# Nanobody mutations against a Bacteroidota HMA domain-containing protein

The target is an HMA domain-containing protein from Bacteroidota.

Target sequence: MKLASFIAVLFFGLFTTSSTFAQTTAPSAIKYETIKVWGNCGMCKETIEGAAKKAGASTADWNEESKELKVSYPVKKTSSEKIQKKIAKSGYDTKDFIASDKAYNALHGCCKYDRKDAAVN

Starting nanobody, numbered sequentially along the chain: QVQLVESGGGLVQAGDSLRLSCAASGRTFSTYTMGWFRQALGKEREFVAVIDWLDGDTYYTDSVKGRFTISRDNAKNTVYLQMNSLKPEDTAVYYCARTRRWVDEPPTDEAQYHYWGQGTQVTVSS

Here is the predicted structure of the unmutated complex.
Amino acid sequence: MKLASFIAVLFFGLFTTSSTFAQTTAPSAIKYETIKVWGNCGMCKETIEGAAKKAGASTADWNEESKELKVSYPVKKTSSEKIQKKIAKSGYDTKDFIASDKAYNALHGCCKYDRKDAAVN
Amino acid sequence: QVQLVESGGGLVQAGDSLRLSCAASGRTFSTYTMGWFRQALGKEREFVAVIDWLDGDTYYTDSVKGRFTISRDNAKNTVYLQMNSLKPEDTAVYYCARTRRWVDEPPTDEAQYHYWGQGTQVTVSS
Repeated sequence: MKLASFIAVLFFGLFTTSSTFAQTTAPSAIKYETIKVWGNCGMCKETIEGAAKKAGASTADWNEESKELKVSYPVKKTSSEKIQKKIAKSGYDTKDFIASDKAYNALHGCCKYDRKDAAVN
Repeated sequence: QVQLVESGGGLVQAGDSLRLSCAASGRTFSTYTMGWFRQALGKEREFVAVIDWLDGDTYYTDSVKGRFTISRDNAKNTVYLQMNSLKPEDTAVYYCARTRRWVDEPPTDEAQYHYWGQGTQVTVSS
């Protein structure tokens, strides 16, 4: 009878420690996303990626030929919206945001992408 | 493809109210901006009002401030223009239009808009 009580106590203690696995298995989720960002050159790449990181992206890689920004970010820290707004404030149209004319016109000449191709389908 | 259809225009008397509707098809409103423009006979098309769908920010041309209200209904995929205290100078064809969401400065230039409705006539008699 005493040995069964010790086993029951140990088993109950293991159940209480098992709840800690649920706590350790719920970290901040990382989202991977590809976002269209208009731009033309290597100078655009540094500015676009820098803006994404300042908005909370963990990684940011913009491809000049495809106009695709690949980002990863913790969903509790930031969002696609916050990342895109920060990029658009720098003068670069994104999938969901249009930059102001002031910010666009302030870009270097090589960075002034063609805004007529900004289809939103 | 996005299609925009305006409705609710008509003939009213000065001081009356009218509500325009713009139904959108094809895409949700959650990722873009909707605006209203108008064109009086013999004049250029001019900006009236704009709303950011997600955060609800609005902007109005000076001549309609306090009289017109732009709003949205996500469930119906529809944007409204409530026009109060109508004046004869509000007589125009009213167009709804769509563009992406803005940062810093609202998009008041028609060249910034990618999709347009066919228009609905509003006539305000003295």

All structures and binding outcomes here are computed, not measured.

## Candidate 1

The nanobody takes three mutations: threonine 31 to alanine in CDR1, and glutamine 112 to tyrosine and histidine 114 to asparagine in CDR3. It ranks far lower than the start. Gln112 lay against the target's Ile98, while Thr31 and His114 only grazed its Asp96 and Ala118. The mutant has no reliable modelled pose, so the contacts cannot explain the drop.

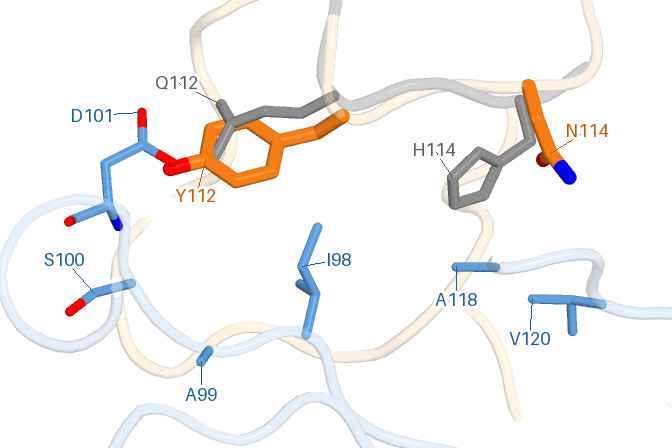
Glutamine 112 to tyrosine and histidine 114 to asparagine, overlaid on the earlier pose near target Ile98 and Ala118, with old side chains gray, new ones orange and target residues blue. Here and below, any dashes link polar atoms that lie close in one sampled model; the discussion ignores those that don't recur across predictions.

## Candidate 2

In CDR3, arginine 101 goes to valine, tryptophan 102 to phenylalanine and tyrosine 115 to glycine. Computed binding goes down sharply, leaving the placement uncertain. Arg101 formed a salt bridge with target Glu81, rested on Phe97 and paired its backbone with Asp96 and Ile98. Trp102 brushed target Phe97 and Ile98, and Tyr115 hydrogen-bonded to the target backbone at Val120. Valine cannot make the salt bridge, which may be part of the cost.

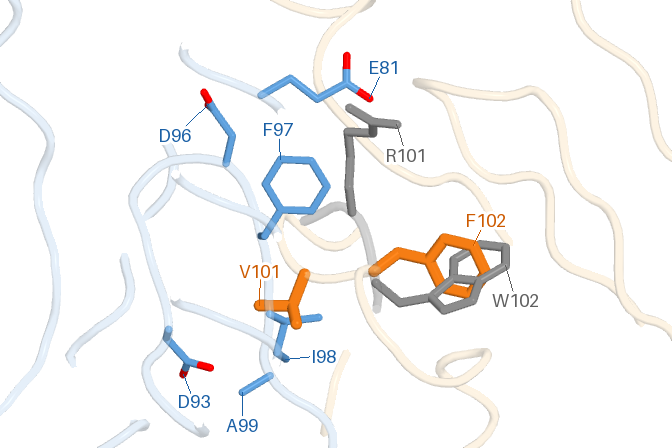
Arginine 101 to valine and tryptophan 102 to phenylalanine, overlaid on the earlier pose near target Glu81, Phe97 and Ile98.

## Candidate 3

Threonine 31 to histidine joins two CDR3 mutations, arginine 101 to lysine and aspartate 104 to glutamate. Predicted binding is greatly reduced, and no dependable pose emerges. Both CDR3 mutations keep the charges that paired with target Glu81 and Lys89. Those salt bridges may need a particular geometry, though the bulkier His31 could also be responsible.

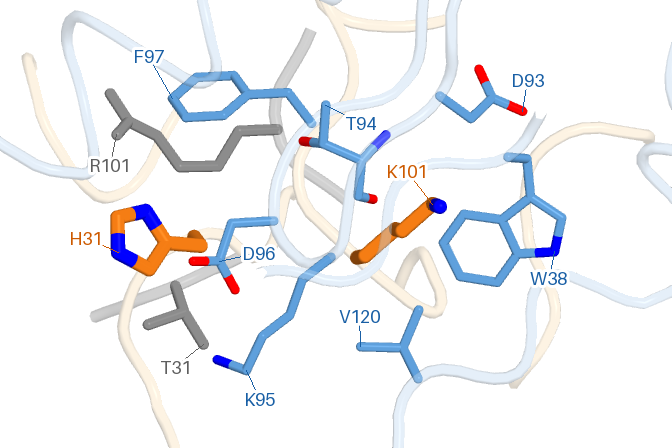
Arginine 101 to lysine and threonine 31 to histidine, overlaid on the earlier pose near target Asp96 and Phe97.

## Candidate 4

Changing threonine 31 to valine, glutamate 105 to aspartate and histidine 114 to aspartate is expected to reduce affinity heavily. The nanobody's Glu105 leaned on target Ser100, which a shorter aspartate might not reach, and the other two positions made only glancing contact. With no settled pose, the cause stays open.

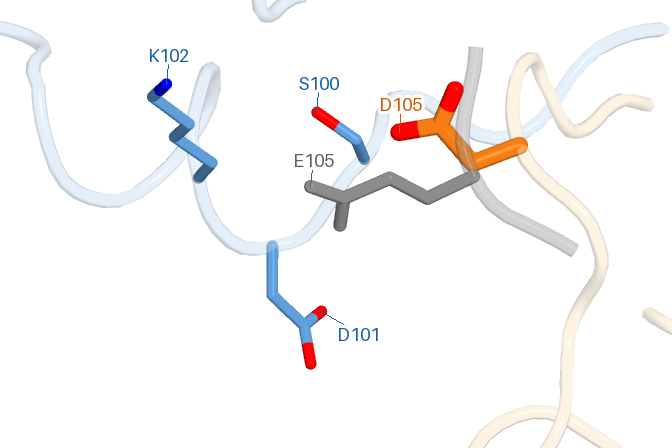
Glutamate 105 to aspartate, overlaid on the earlier pose beside target Ser100 and Lys102.

## Candidate 5

Arginine 27 to serine in CDR1, with aspartate 104 to glutamate, ranks far lower and cannot be placed reliably. Arg27 hydrogen-bonded to the target backbone at Asn121 but also sat near the like-charged Lys95. Glu104 now appears in two poor candidates, hinting that target Lys89 suits the shorter acid, although neither isolates it.

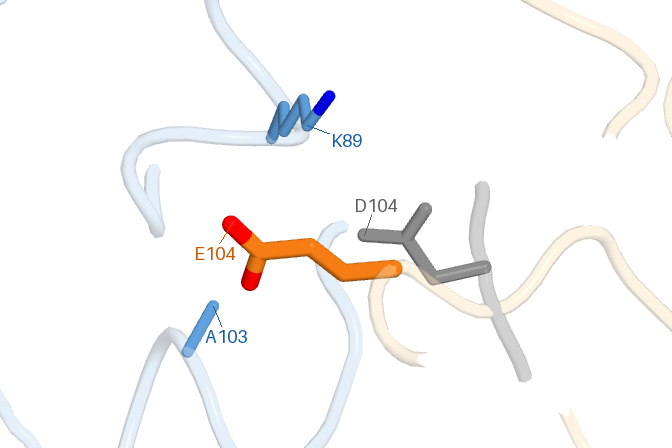
Aspartate 104 to glutamate, shown with target Lys89.

## Candidate 6

Threonine 31 to alanine and glutamine 112 to tyrosine return, now with arginine 98 to serine in CDR3. Predicted binding is improved, and this becomes the running best.

Tyr112 keeps the contact with target Ile98, extends to Arg115, and hydrogen-bonds to Asp101 and Arg115, as suits a ring with a polar tip. The nanobody's Val103 gains a backbone hydrogen bond with target Ile98, while its Arg100 loosens from target Asp93 and its Tyr115 loses the bond to Val120. Neither Ala31 nor Ser98 holds steady contact with the target. Since candidate 1 also carried Ala31 and Tyr112, the tyrosine's benefit, if any, seems to depend on its surroundings.

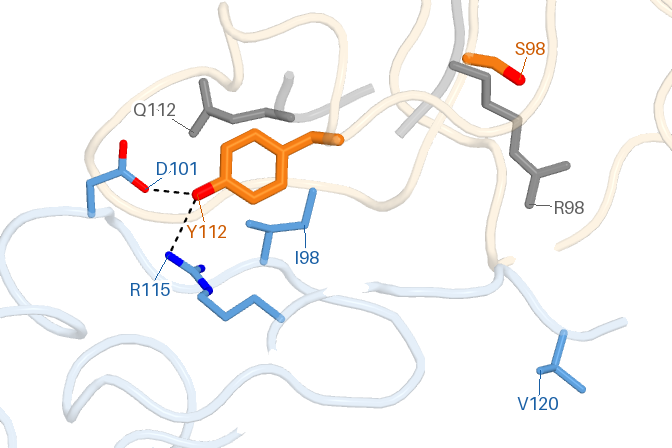
Glutamine 112 to tyrosine and arginine 98 to serine, with target Ile98, Asp101 and Arg115.

## Candidate 7

The running best receives phenylalanine 29 to methionine in CDR1, arginine 101 to tyrosine and tyrosine 112 to arginine. Computed binding falls steeply, with no trustworthy pose. Phe29 only skimmed target Asp96, whereas Arg101 paired with target Glu81 and Tyr112 bonded to target Asp101 and Arg115. Losing either polar anchor could matter.

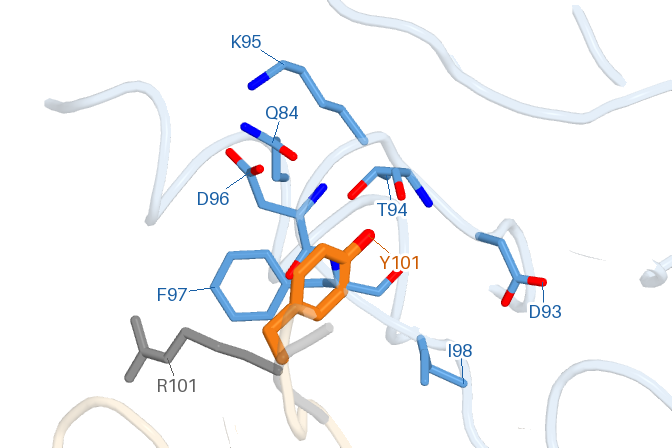
Arginine 101 to tyrosine, overlaid on the earlier pose near target Asp96, Phe97 and Ile98.

## Candidate 8

Proline 107 to glycine, alone in CDR3, ranks far lower and leaves the pose unresolved. The proline ring sat against target Ile98. Glycine removes that nonpolar surface and frees the backbone, so the loop probably loses both a contact and some rigidity.

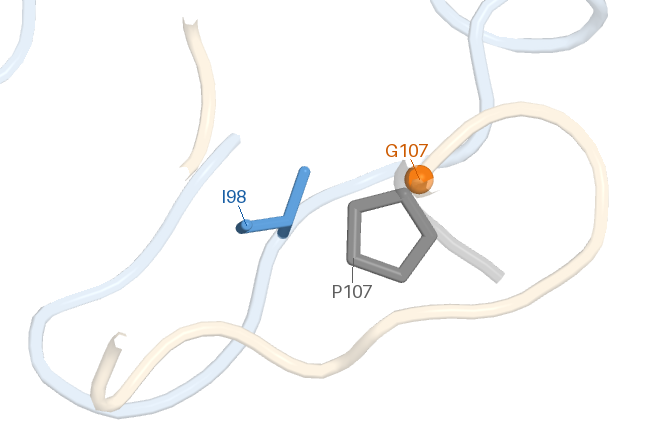
Proline 107 to glycine beside target Ile98.

## Candidate 9

Tyrosine 112 to arginine, this time by itself, is expected to enhance affinity and gives the new running best. Arg112 trades the tyrosine's contacts for a salt bridge with target Asp101. That pairing apparently outweighs the nearby positive charge of target Arg115, a new approach of the nanobody's Asp109 to the same target aspartate, and the loss of Val103's backbone bond. Candidate 7's drop therefore more likely involves its other mutations.

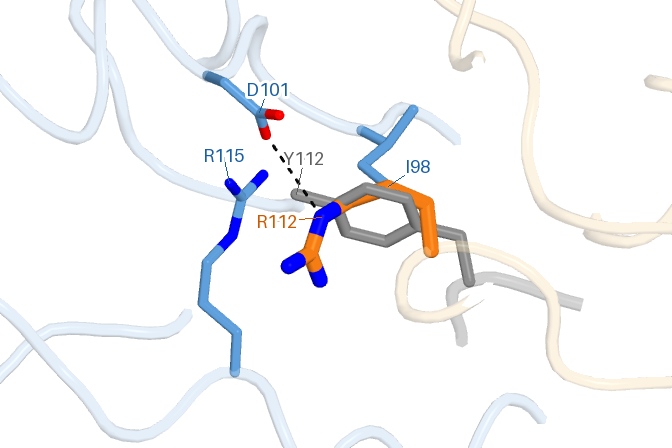
Tyrosine 112 to arginine, with target Ile98, Asp101 and Arg115.

## Candidate 10

With phenylalanine 29 to serine and arginine 112 to glutamine, predicted binding is much reduced. Phe29, which rests on target Asp96 in the running best, gives way to a serine with no lasting contact. Gln112 touches target Ile98 and hydrogen-bonds to Asp101 but cannot pair with its charge. Either loss may contribute.

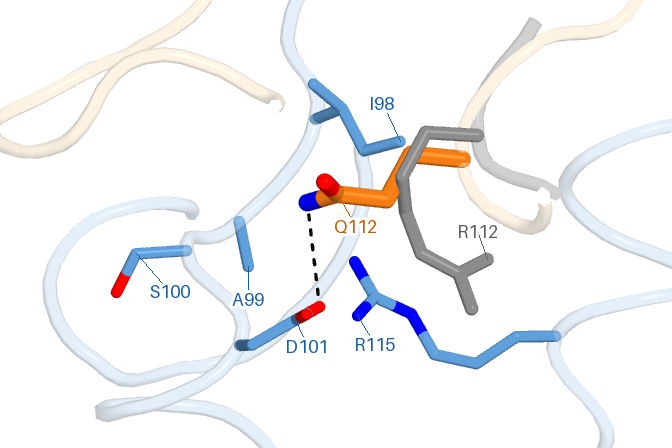
Arginine 112 to glutamine, with target Ile98, Asp101 and Arg115.

## Candidate 11

A single CDR3 mutation, arginine 100 to leucine, sends computed binding far down, and the complex no longer models reliably. Arg100 formed a salt bridge with target Asp93, hydrogen-bonded to the backbone of Thr94 and lay along Asp96, Phe97 and Ile98. Leucine offers only nonpolar bulk, suggesting that this target loop needs arginine's reach and charged tip.

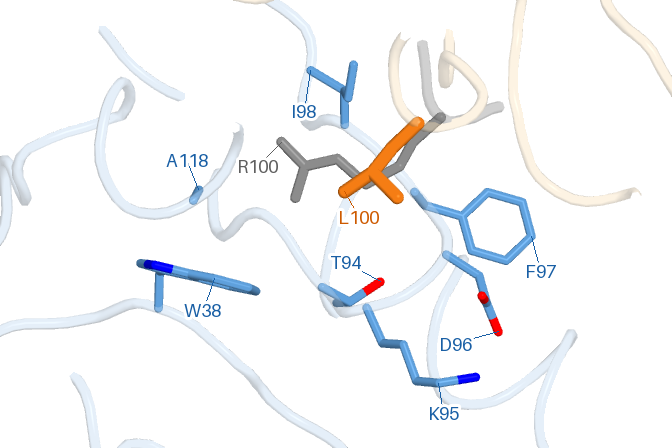
Arginine 100 to leucine, with target Thr94, Asp96, Phe97 and Ile98.

## Candidate 12

Aspartate 109 to serine and tyrosine 115 to histidine, both in CDR3, together rank far lower. Ser109 removes a like-charge pairing with target Asp101 and keeps only a faint touch, while the nanobody's position 115 has no stable target contact in either form. These contacts do not account for the result.

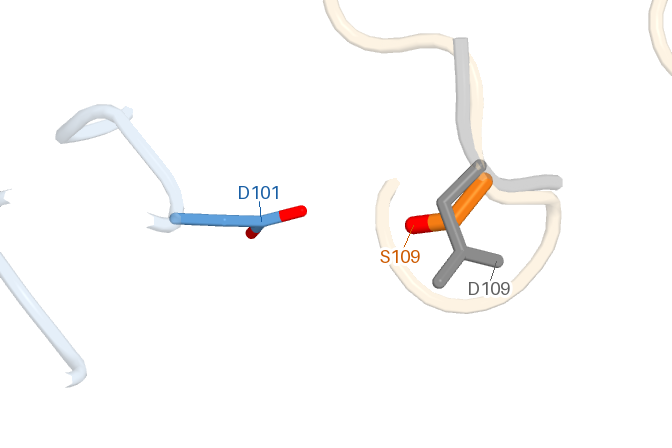
Aspartate 109 to serine beside target Asp101.

## Candidate 13

Arginine 100 to asparagine with arginine 101 to lysine is expected to reduce affinity greatly, and no credible pose remains. Asparagine cannot form the salt bridge to target Asp93. Lysine keeps a charge for target Glu81 but lacks arginine's broad hydrogen-bonding head. The result fits the earlier losses at both positions without separating them.

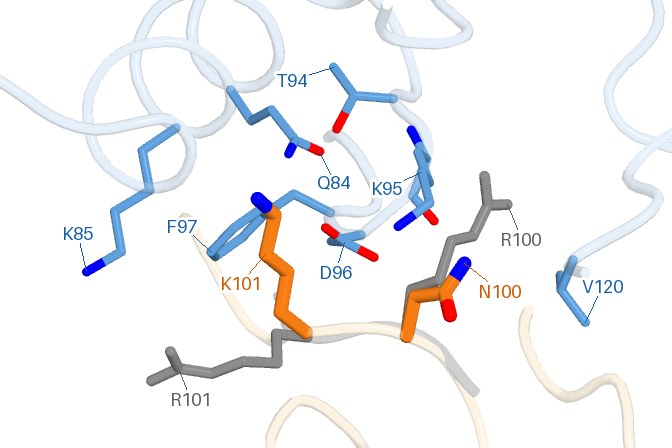
Arginine 100 to asparagine and arginine 101 to lysine, overlaid on the earlier pose near target Thr94, Asp96 and Phe97.

## Candidate 14

When arginine 112 to leucine is the only mutation, computed binding goes down. Leu112 settles against target Ile98 and Arg115, and the nanobody's Val103 regains its backbone bond, but the salt bridge to target Asp101 is gone. Charge pairing appears to be worth more here than nonpolar contact.

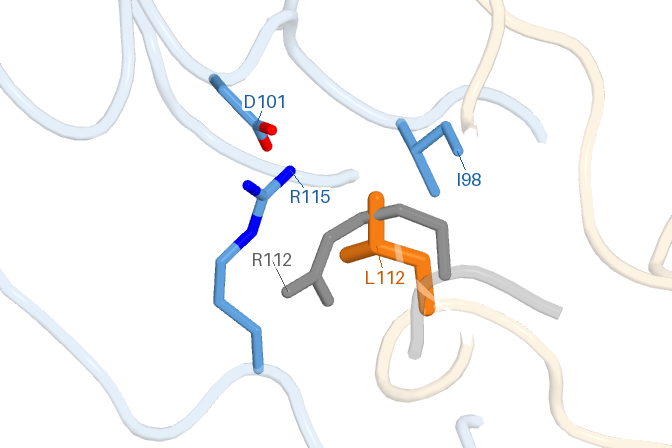
Arginine 112 to leucine, with target Ile98, Asp101 and Arg115.

## Candidate 15

Phenylalanine 29 to arginine with histidine 114 to asparagine ranks higher, and both are carried into the running best. Arg29 still lies against target Asp96, as the phenylalanine did, and adds a salt bridge to it. Asn114 contacts target Ala119 where the histidine met Val120, and the nanobody's Arg112 now also rests on target Arg115. The new salt bridge is a plausible source of the gain, but neither mutation is tested alone.

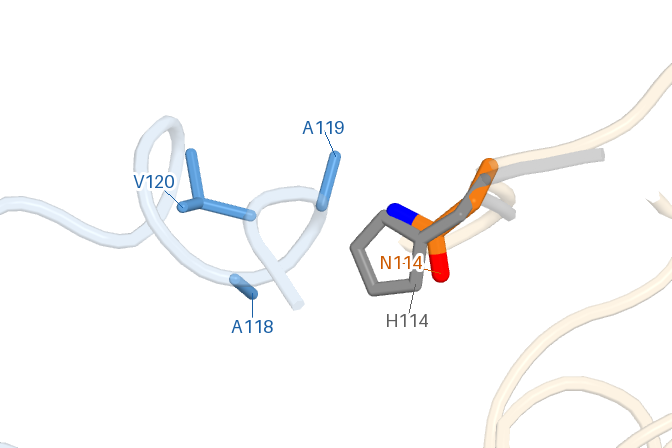
Histidine 114 to asparagine, with target Ala118, Ala119 and Val120.

## Candidate 16

Threonine 33 to serine in CDR1 accompanies arginine 112 to glutamine. Predicted binding is strongly reduced. The nanobody's position 33 stays off the target, and Gln112 keeps only a contact with target Ile98. Added contact between the nanobody's Arg100 and target Asp93 does not compensate. Losing the bridge to target Asp101 is the likely cost, though Ser33 could act indirectly.

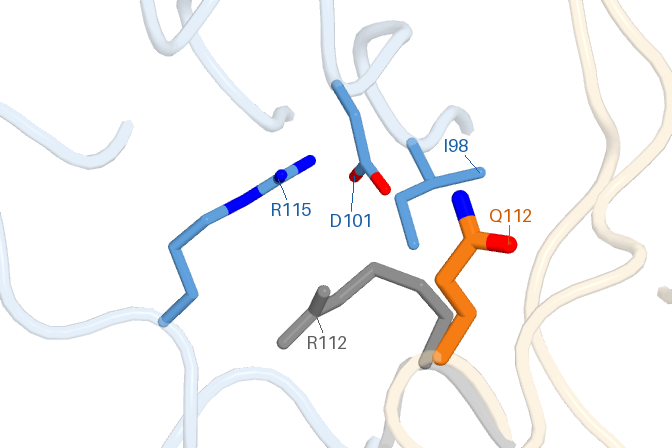
Arginine 112 to glutamine near target Ile98, Asp101 and Arg115.

## Candidate 17

Aspartate 109 to glutamate, arginine 112 to threonine and asparagine 114 to glutamate yield a candidate that ranks lower. Glu109 presses against the like-charged target Asp101, Thr112 touches target Arg115 without a salt bridge, and Glu114 loses target Ala119. The nanobody's Arg100 gains target Trp38 but gives up its bridge to Asp93, and its Val103 recovers the backbone bond. Poorer charge matching probably outweighs those gains.

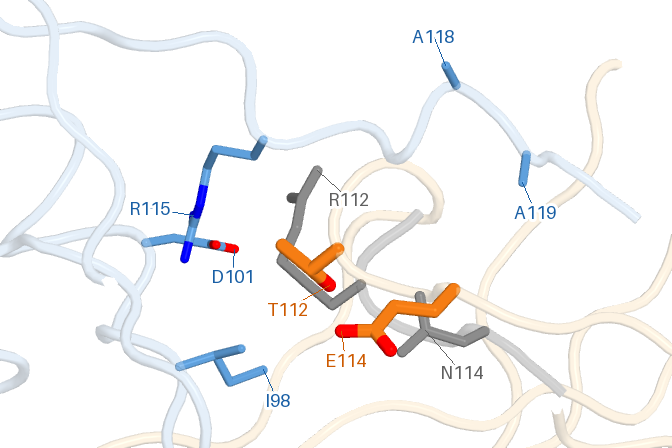
Arginine 112 to threonine and asparagine 114 to glutamate, with target Asp101, Arg115 and Ala119.

## The best design and what the target favors

Candidate 15 is the best overall, ranking far higher than the start with a confidently modelled interface. It carries Arg29, Ala31, Ser98, Arg112 and Asn114.

Final sequence: QVQLVESGGGLVQAGDSLRLSCAASGRTRSAYTMGWFRQALGKEREFVAVIDWLDGDTYYTDSVKGRFTISRDNAKNTVYLQMNSLKPEDTAVYYCASTRRWVDEPPTDEARYNYWGQGTQVTVSS

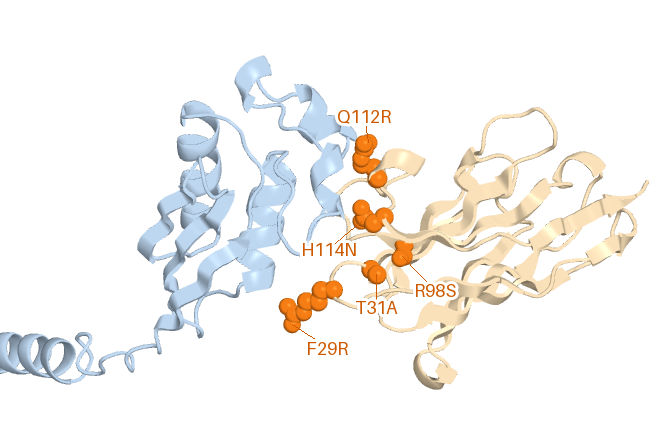
The whole final complex, with the target pale blue, the nanobody pale orange and side chains that differ from the start as orange spheres.

The predictions favor a nanobody that meets the target's acidic residues with arginines: Arg100 for Asp93, Arg101 for Glu81, Arg112 for Asp101 and Arg29 for Asp96. Single mutations support positions 100 and 112, while the case for 101 and 29 rests on combinations.

Around these anchors, the models favor keeping the nanobody's Pro107, probably for loop shape and contact with target Ile98, and its Asp104 opposite target Lys89. Its Val103, never mutated, supplies a compact nonpolar side chain against target Lys85, Ala88, Lys89 and Phe97, and its Glu105 lies along target Ser100 and Lys102.

The predictions argue against neutral side chains at the arginine anchors and against glycine at 107. They also urge caution with lysine at 101 and glutamate at 104, which appear only in poorly ranked combinations. Like-charge neighbors need not be removed on sight, since the best design retains its Asp109 near target Asp101 and its Arg112 near target Arg115.